User: The target is an MmcQ/YjbR family DNA-binding protein from Bacillota.

Target sequence: MGAPGKSQRERVADYALEVYGTEPEYLWENDPSGVFRHPASKKWYSIVMNVSRERLGLEGPGSVEILNVKCGPLLAGSLLEQKGFLPAYHMSKGNWVSVLLDGTLEDGEIFPLLDLSYENVSPKARRRSKKEDAEER

Starting nanobody binder: EVQLVESGGGLVQPGGSLRLSCTASGMRYYMRNGGWYRQAPGNQRELAATIITKFITNYADSVKGRFTISRDKNTVYLQMNSLKPEDTAVYYCHLIRRARGGRRESYWGQGTQVTVSS

All structures and binding outcomes here are computed, not measured.

Suppose Y29N is present. Does the nanobody become a poorer binder?

Expert: No, it is predicted to be a better one. The starting design has no reliable placement on the target, whereas this variant does. Its Asn29, in CDR1, makes no consistent contact, so contacts at that position do not explain the gain. Y29N becomes the template, the best design so far, on which the next change is made.

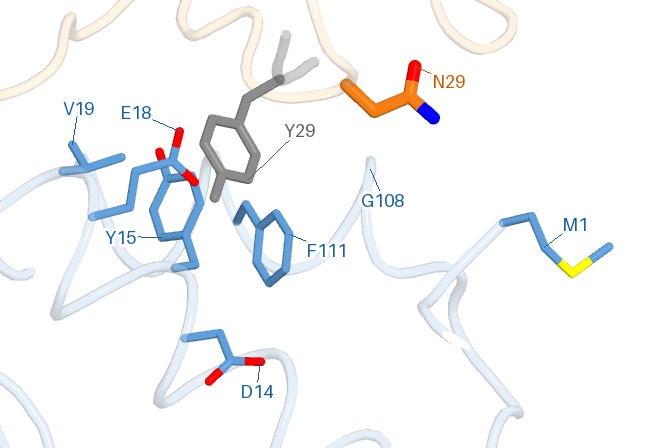
Y29N near target Tyr15, Glu18 and Phe111, with the old side chain gray, the new one orange and target residues blue. Dashes in these pictures mark polar contacts in a single prediction; only those that persist from model to model count as bonds in the text.

User: True or false: R28Y+T53H+R98V weakens binding.

Expert: True, predicted binding is far weaker. In the template, binder Arg28 grazes target Glu18, and binder Thr53 rests against target Glu109, Pro112 and Leu113. Binder Arg98 lies along target Val19, Tyr20 and Tyr118 and forms a salt bridge to Glu119. The variant cannot be placed reliably, and no single change can be blamed. The template stays.

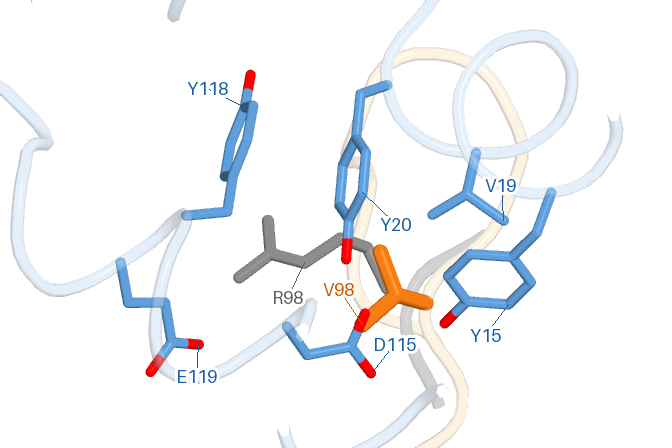
R98V with target Val19, Tyr20, Tyr118 and Glu119.

User: What would you expect from A99M?

Expert: Expect weaker binding, likely. The binder's Ala99, in CDR3, only brushes target Val19, and with methionine no dependable pose emerges. The loop may accommodate a longer side chain poorly, though so light a contact explains little. Alanine is kept.

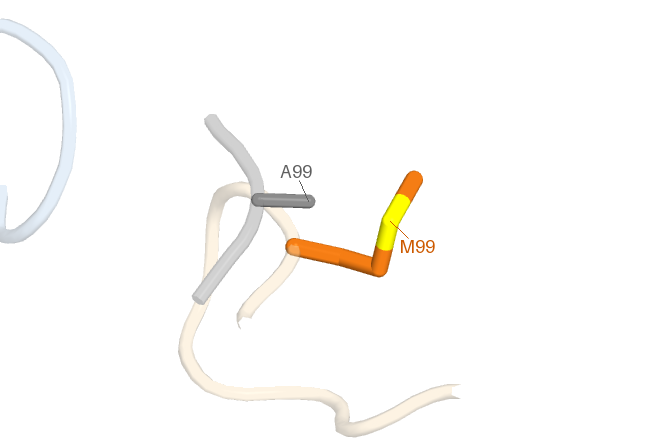
A99M, with no target residue near enough to draw.

User: Would the Y30M variant outcompete the template?

Expert: No, it is predicted to lose badly. Binder Tyr30, in CDR1, sits against target Phe111, while the methionine variant has no clear docking position. A flexible chain may be a poor substitute for ring-to-ring packing in this arrangement, and the change is dropped.

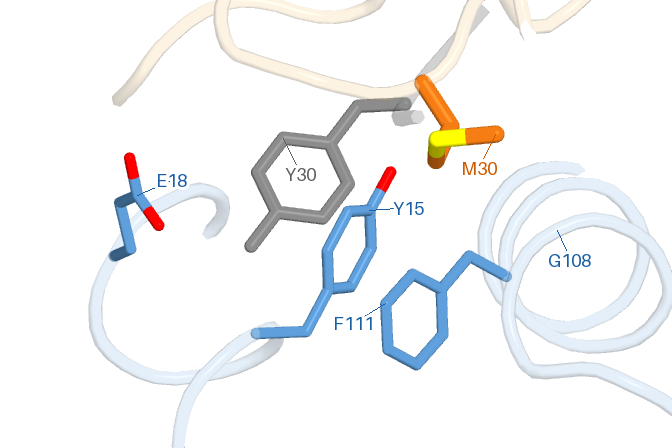
Y30M with target Tyr15, Glu18, Gly108 and Phe111.

User: Suppose the binder carries R98I+S106E. Is it poorer for that?

Expert: No, its modelled binding improves. In CDR3, Ile98 gives up arginine's salt bridge to target Glu119 and its contact with Tyr118, but still meets Val19, Tyr20 and Glu119 and adds Asp115. A branched hydrocarbon plausibly suits the valine and tyrosine. Binder Ile56 also gains contact with target Leu79. Binder position 106 has no lasting partner before or after, but this round cannot separate the two changes. Both enter the template.

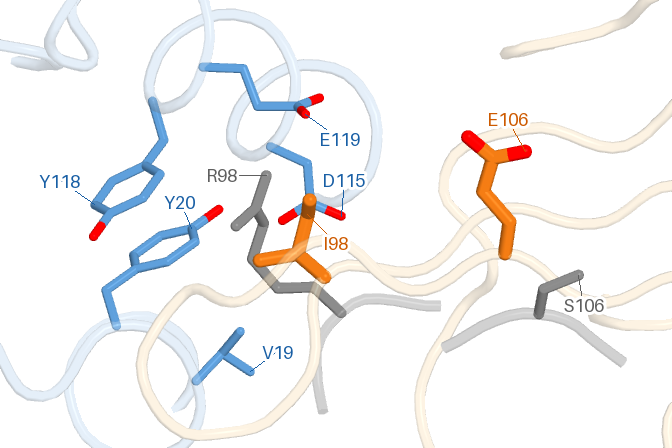
R98I+S106E with target Val19, Tyr20, Asp115 and Glu119.

User: True or false: Y30L+K54R+R104L makes a weaker binder.

Expert: True, and by a wide predicted margin. Binder Leu30 keeps target Gly108 but loses Phe111. Binder Arg54 forms a salt bridge with target Glu109, where lysine simply packed, while binder Leu104 reduces a salt bridge with target Glu119 to packing. Binder Arg32 and Ile98 also stop packing against that glutamate, and binder Thr53 leaves target Glu109. These losses seem to outweigh the new charge pair, and nothing carries forward.

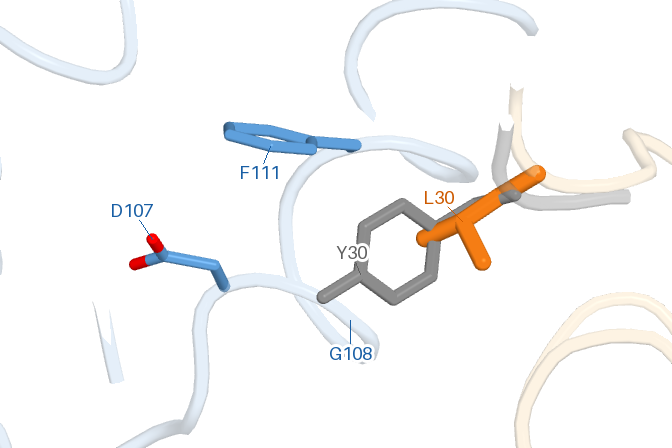
Y30L with target Asp107, Gly108 and Phe111.

User: What should I expect if N33Q is applied?

Expert: Expect stronger binding, probably. Neither asparagine nor the longer glutamine at this CDR1 position holds a contact with the target, and neighbouring binder Arg32 loses its packing against target Glu119, though a salt bridge links them. The contacts leave the gain unexplained. N33Q joins the template.

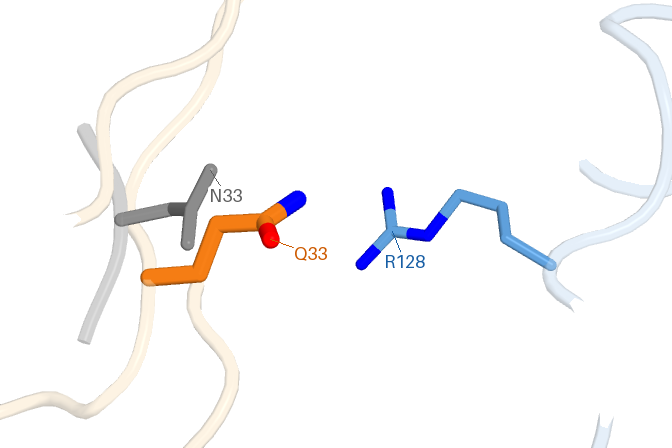
N33Q with target Arg128.

User: Would N29Q+Y30R+R100L beat the template for the target?

Expert: No, the prediction puts it far behind, without a trustworthy pose. In the template, binder Asn29 has no regular partner, binder Tyr30 lies against target Gly108 and Phe111, and binder Arg100 skims target Glu18 and Val19. Trading the packed ring for a charged chain may hurt, but the other changes could contribute. All three are discarded.

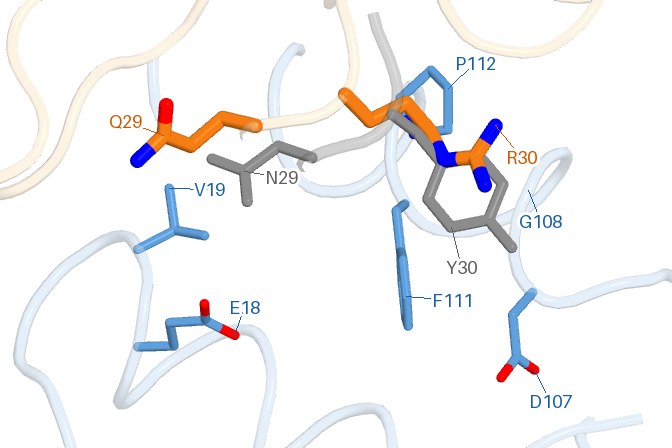
N29Q+Y30R with target Glu18, Val19, Gly108 and Phe111.

User: Suppose Y30L+R32K+G102F is introduced. Does binding suffer?

Expert: Yes, severely in the prediction, and no convincing complex forms. All three original residues engage the target: Tyr30 meets target Gly108 and Phe111, Arg32 leans on target Asp115 and pairs with Glu119, and Gly102 makes a backbone-to-backbone hydrogen bond with target Val19. Disturbing any of these could matter. The template stands.

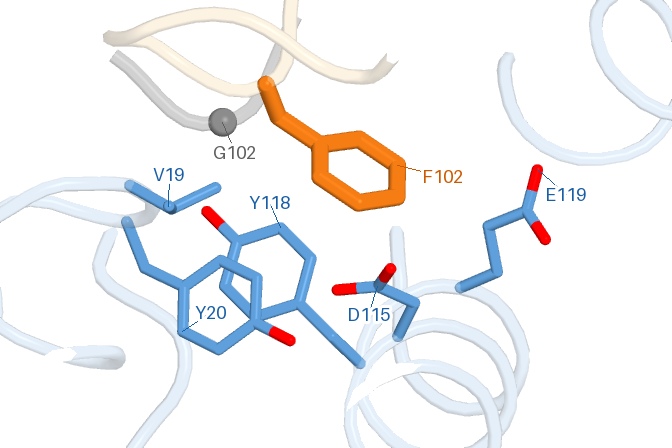
G102F with target Val19, Tyr20, Tyr118 and Glu119.

User: True or false: I52F loosens the binder's hold.

Expert: True, computed binding is much weaker. Binder Ile52, in CDR2, makes only glancing contact with target Pro112, yet phenylalanine leaves the binder without a settled position. The rigid ring may not fit, since a light contact need not mean spare room. Isoleucine stays.

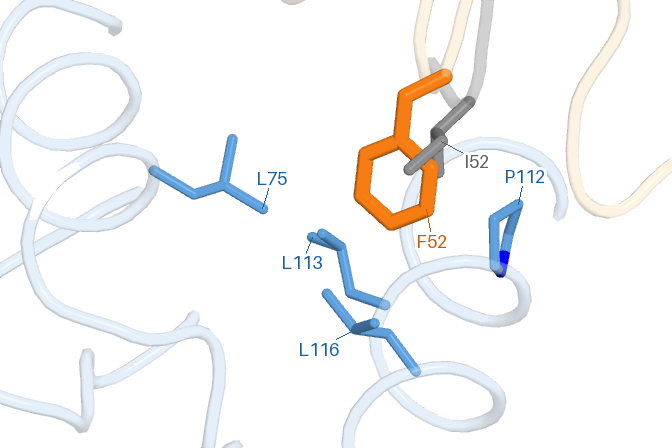
I52F with target Leu75, Pro112, Leu113 and Leu116.

User: What would you expect with R28K?

Expert: Expect roughly unchanged binding. Binder Arg28 just reaches target Glu18, whereas Lys28 has no persistent contact, and binder Tyr30 picks up target Asp107. The swap preserves the positive charge and gives up little, which may be why it is neutral. The template keeps arginine.

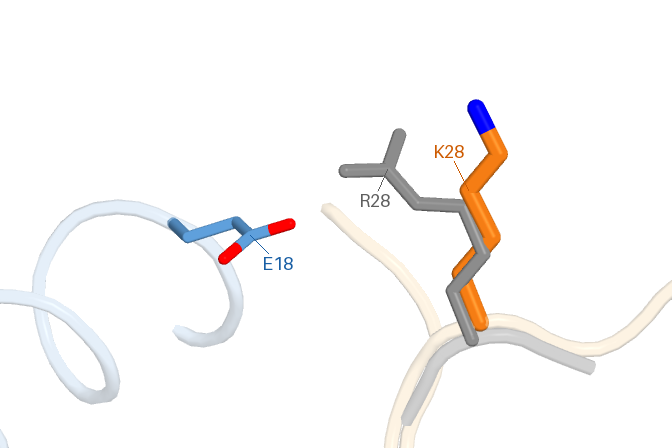
R28K with target Glu18.

User: Would a G101P variant outcompete the template?

Expert: No, it is predicted to lose heavily. The backbone of binder Gly101, in CDR3, hydrogen-bonds to that of target Val19, and the proline variant cannot be docked with confidence. Proline lacks an amide hydrogen and restricts backbone angles, either of which could spoil this pairing. Glycine is retained.

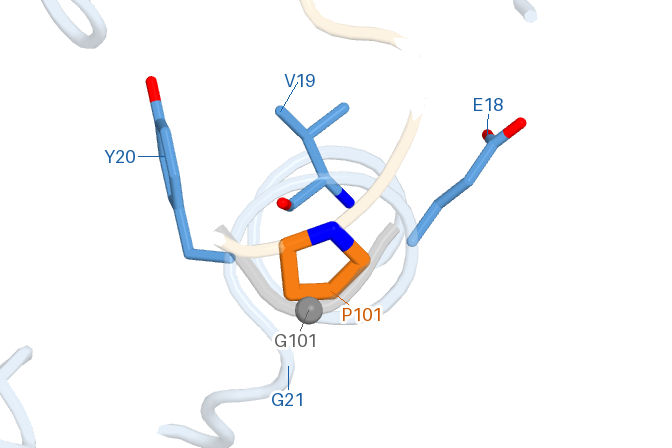
G101P with target Glu18, Val19, Tyr20 and Gly21.

User: Suppose G102I is present. Is this a poorer binder?

Expert: Yes, a far poorer one as modelled. Binder Ile102 presses against target Val19, Tyr20 and Tyr118, but glycine's backbone hydrogen bond to Val19 is gone and the binder moves. Its Arg32 gains a salt bridge to target Asp115, while its Thr53, Ile56 and Ile98 lose target Leu113, Leu79 and Tyr20, respectively. The added bulk appears to buy local packing at the expense of the wider fit, and it is not kept.

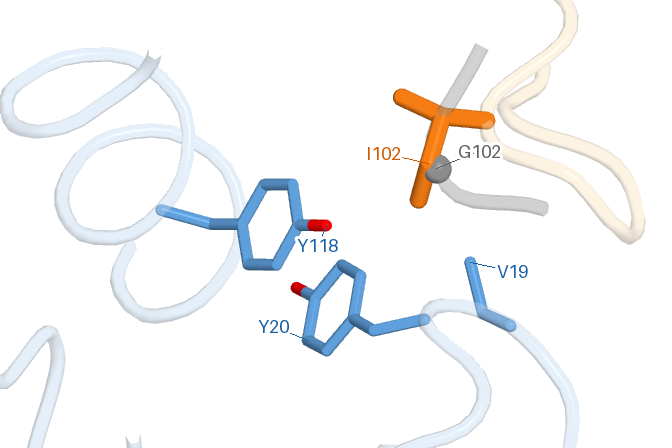
G102I with target Val19, Tyr20 and Tyr118.

User: True or false: T50S makes the binder weaker.

Expert: False; predicted binding hardly moves. Neither threonine nor serine at this CDR2 position engages the target consistently, so the missing methyl group seems to matter little. The template is unchanged.

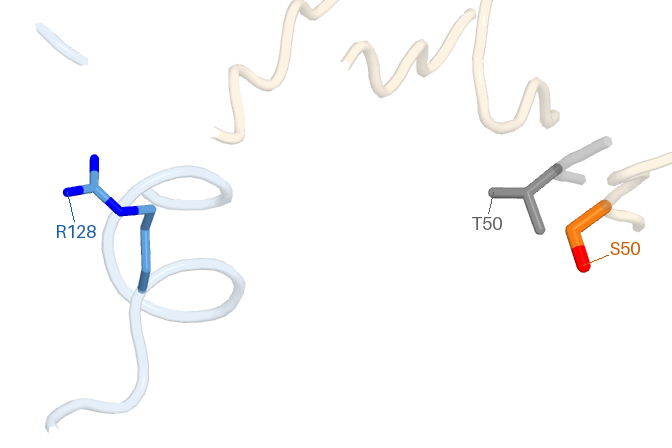
T50S with target Arg128.

User: What would you expect if R28K+Y30N+I98M is applied?

Expert: Expect stronger binding, probably, with the binder in a shifted position. Its Lys28 forms a salt bridge with target Glu18, which arginine only grazed. Binder Asn30 gives up tyrosine's contacts with target Gly108 and Phe111 and lightly touches Tyr15, while binder Asn29 now nestles against target Tyr15 and Phe111. Binder Met98 retains only target Asp115, dropping Val19, Tyr20 and Glu119.

Elsewhere, binder Arg32 gains target Leu116, binder Ile56 leaves target Leu79, and binder Arg104 loses its salt bridge to target Glu119. R28K alone is neutral, so the benefit may come from the other changes or from the combination, perhaps through reseating CDR1. All three enter the template.

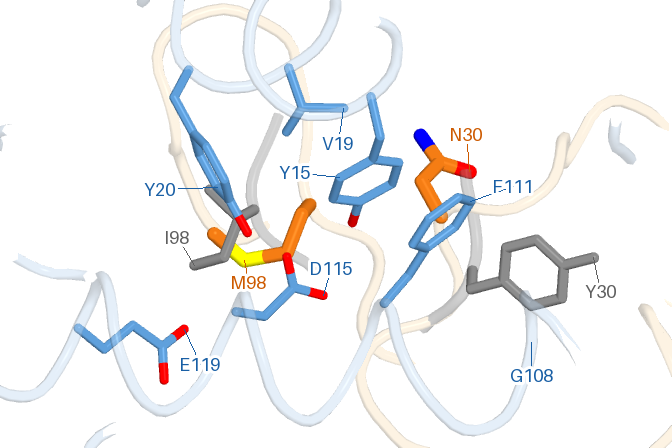
Y30N+I98M with target Tyr15, Val19, Phe111 and Asp115.

User: Would I52S win out over this template?

Expert: No, it is expected to fall far short. Binder Ile52 now rests on target Leu116, and the serine variant finds no reliable pose. A small polar side chain probably cannot replace that hydrophobic contact. Since phenylalanine also fares badly, both size and shape seem to count. Ile52 remains.

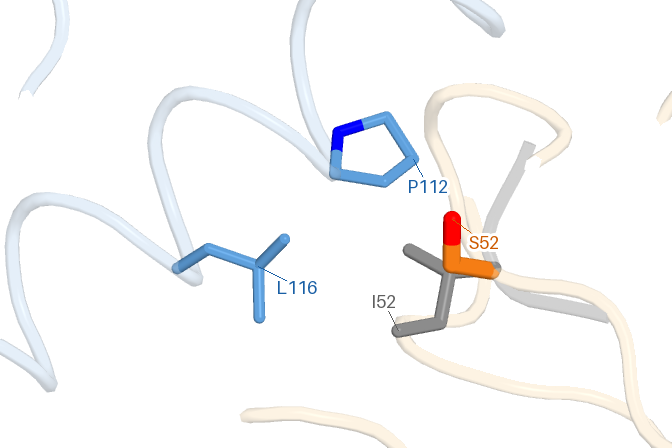
I52S, laid onto the earlier design's pose, with target Pro112 and Leu116.

User: Suppose M98R is made. Does the binder get worse?

Expert: Yes, predicted binding is much worse. Binder Met98 lies against target Asp115, and although arginine might seem a natural partner for aspartate, the variant has no credible placement. An earlier template accommodates Arg98, so the trouble probably depends on the shifted pose or the other accumulated changes. Methionine stays.

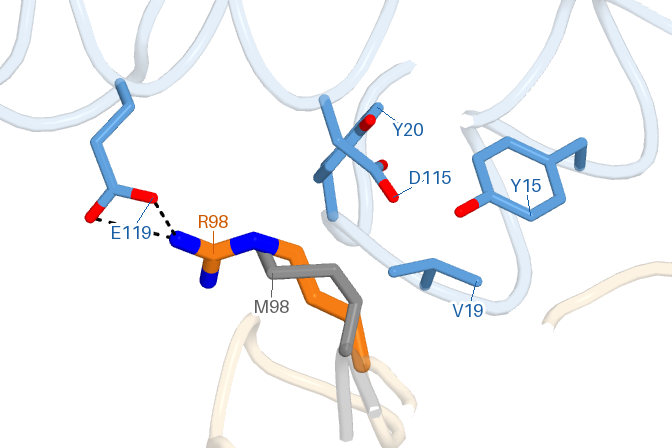
M98R with target Val19, Tyr20, Asp115 and Glu119.

User: True or false: N58H weakens binding.

Expert: False; modelled binding is about the same. This CDR2 position has no stable target contact with either side chain. Binder Arg104 regains its salt bridge to target Glu119 without evident benefit, and the change is not adopted.

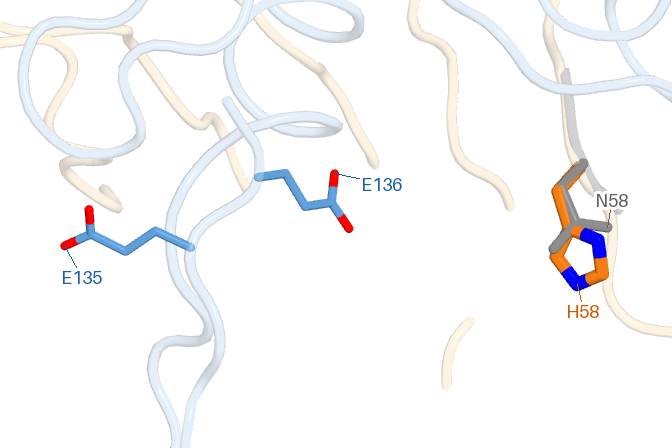
N58H with target Glu135 and Glu136.

User: Which design is best overall, and what does this target want from a binder?

Expert: The best carries R28K+Y29N+Y30N+N33Q+R98M+S106E. It is predicted to bind far better than the start, with a confidently modelled interface.

Final sequence: EVQLVESGGGLVQPGGSLRLSCTASGMKNNMRQGGWYRQAPGNQRELAATIITKFITNYADSVKGRFTISRDKNTVYLQMNSLKPEDTAVYYCHLIRMARGGRREEYWGQGTQVTVSS

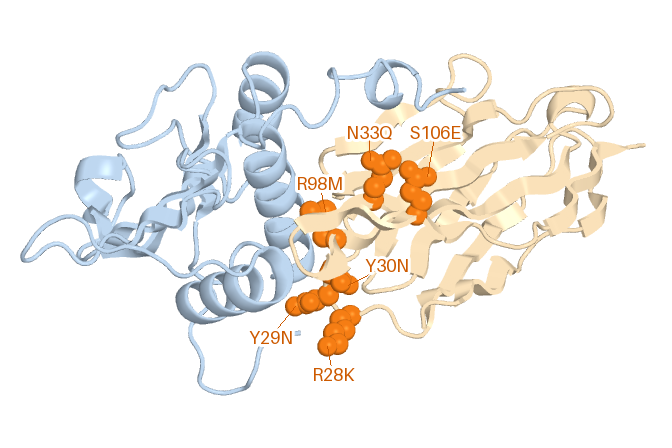
The whole final complex, with the target pale blue, the binder pale orange and side chains that differ from the start as orange spheres.

The predictions favor positive side chains facing the target's helical glutamates: binder Lys28, Arg32 and Lys54 pair with target Glu18, Glu119 and Glu109, respectively. They also favor close, largely hydrophobic packing from CDR2. Binder Ile52 meets target Leu116, binder Thr53 meets target Glu109, Pro112 and Leu113, and binder Ile56 meets target Leu75. The ring of binder Phe55 sits among target Leu79, Gln82, Phe85 and Leu105, though no round varies binder positions 55 or 56.

In CDR3, the predictions favor an uncharged methionine at 98 in the final pose, and glycines at 101 and 102 for backbone hydrogen bonds to target Val19. In CDR1, they favor Asn29, which ends up against target Tyr15 and Phe111, and Gln33, for reasons the contacts do not reveal.

On the binder, they argue against proline at 101, bulk at 102, methionine at 99, phenylalanine or serine at 52, and restoring Arg98 in the final design. Replacing Tyr30 calls for care: it comes out ahead only in the combination where Asn29 takes over the contact with target Phe111.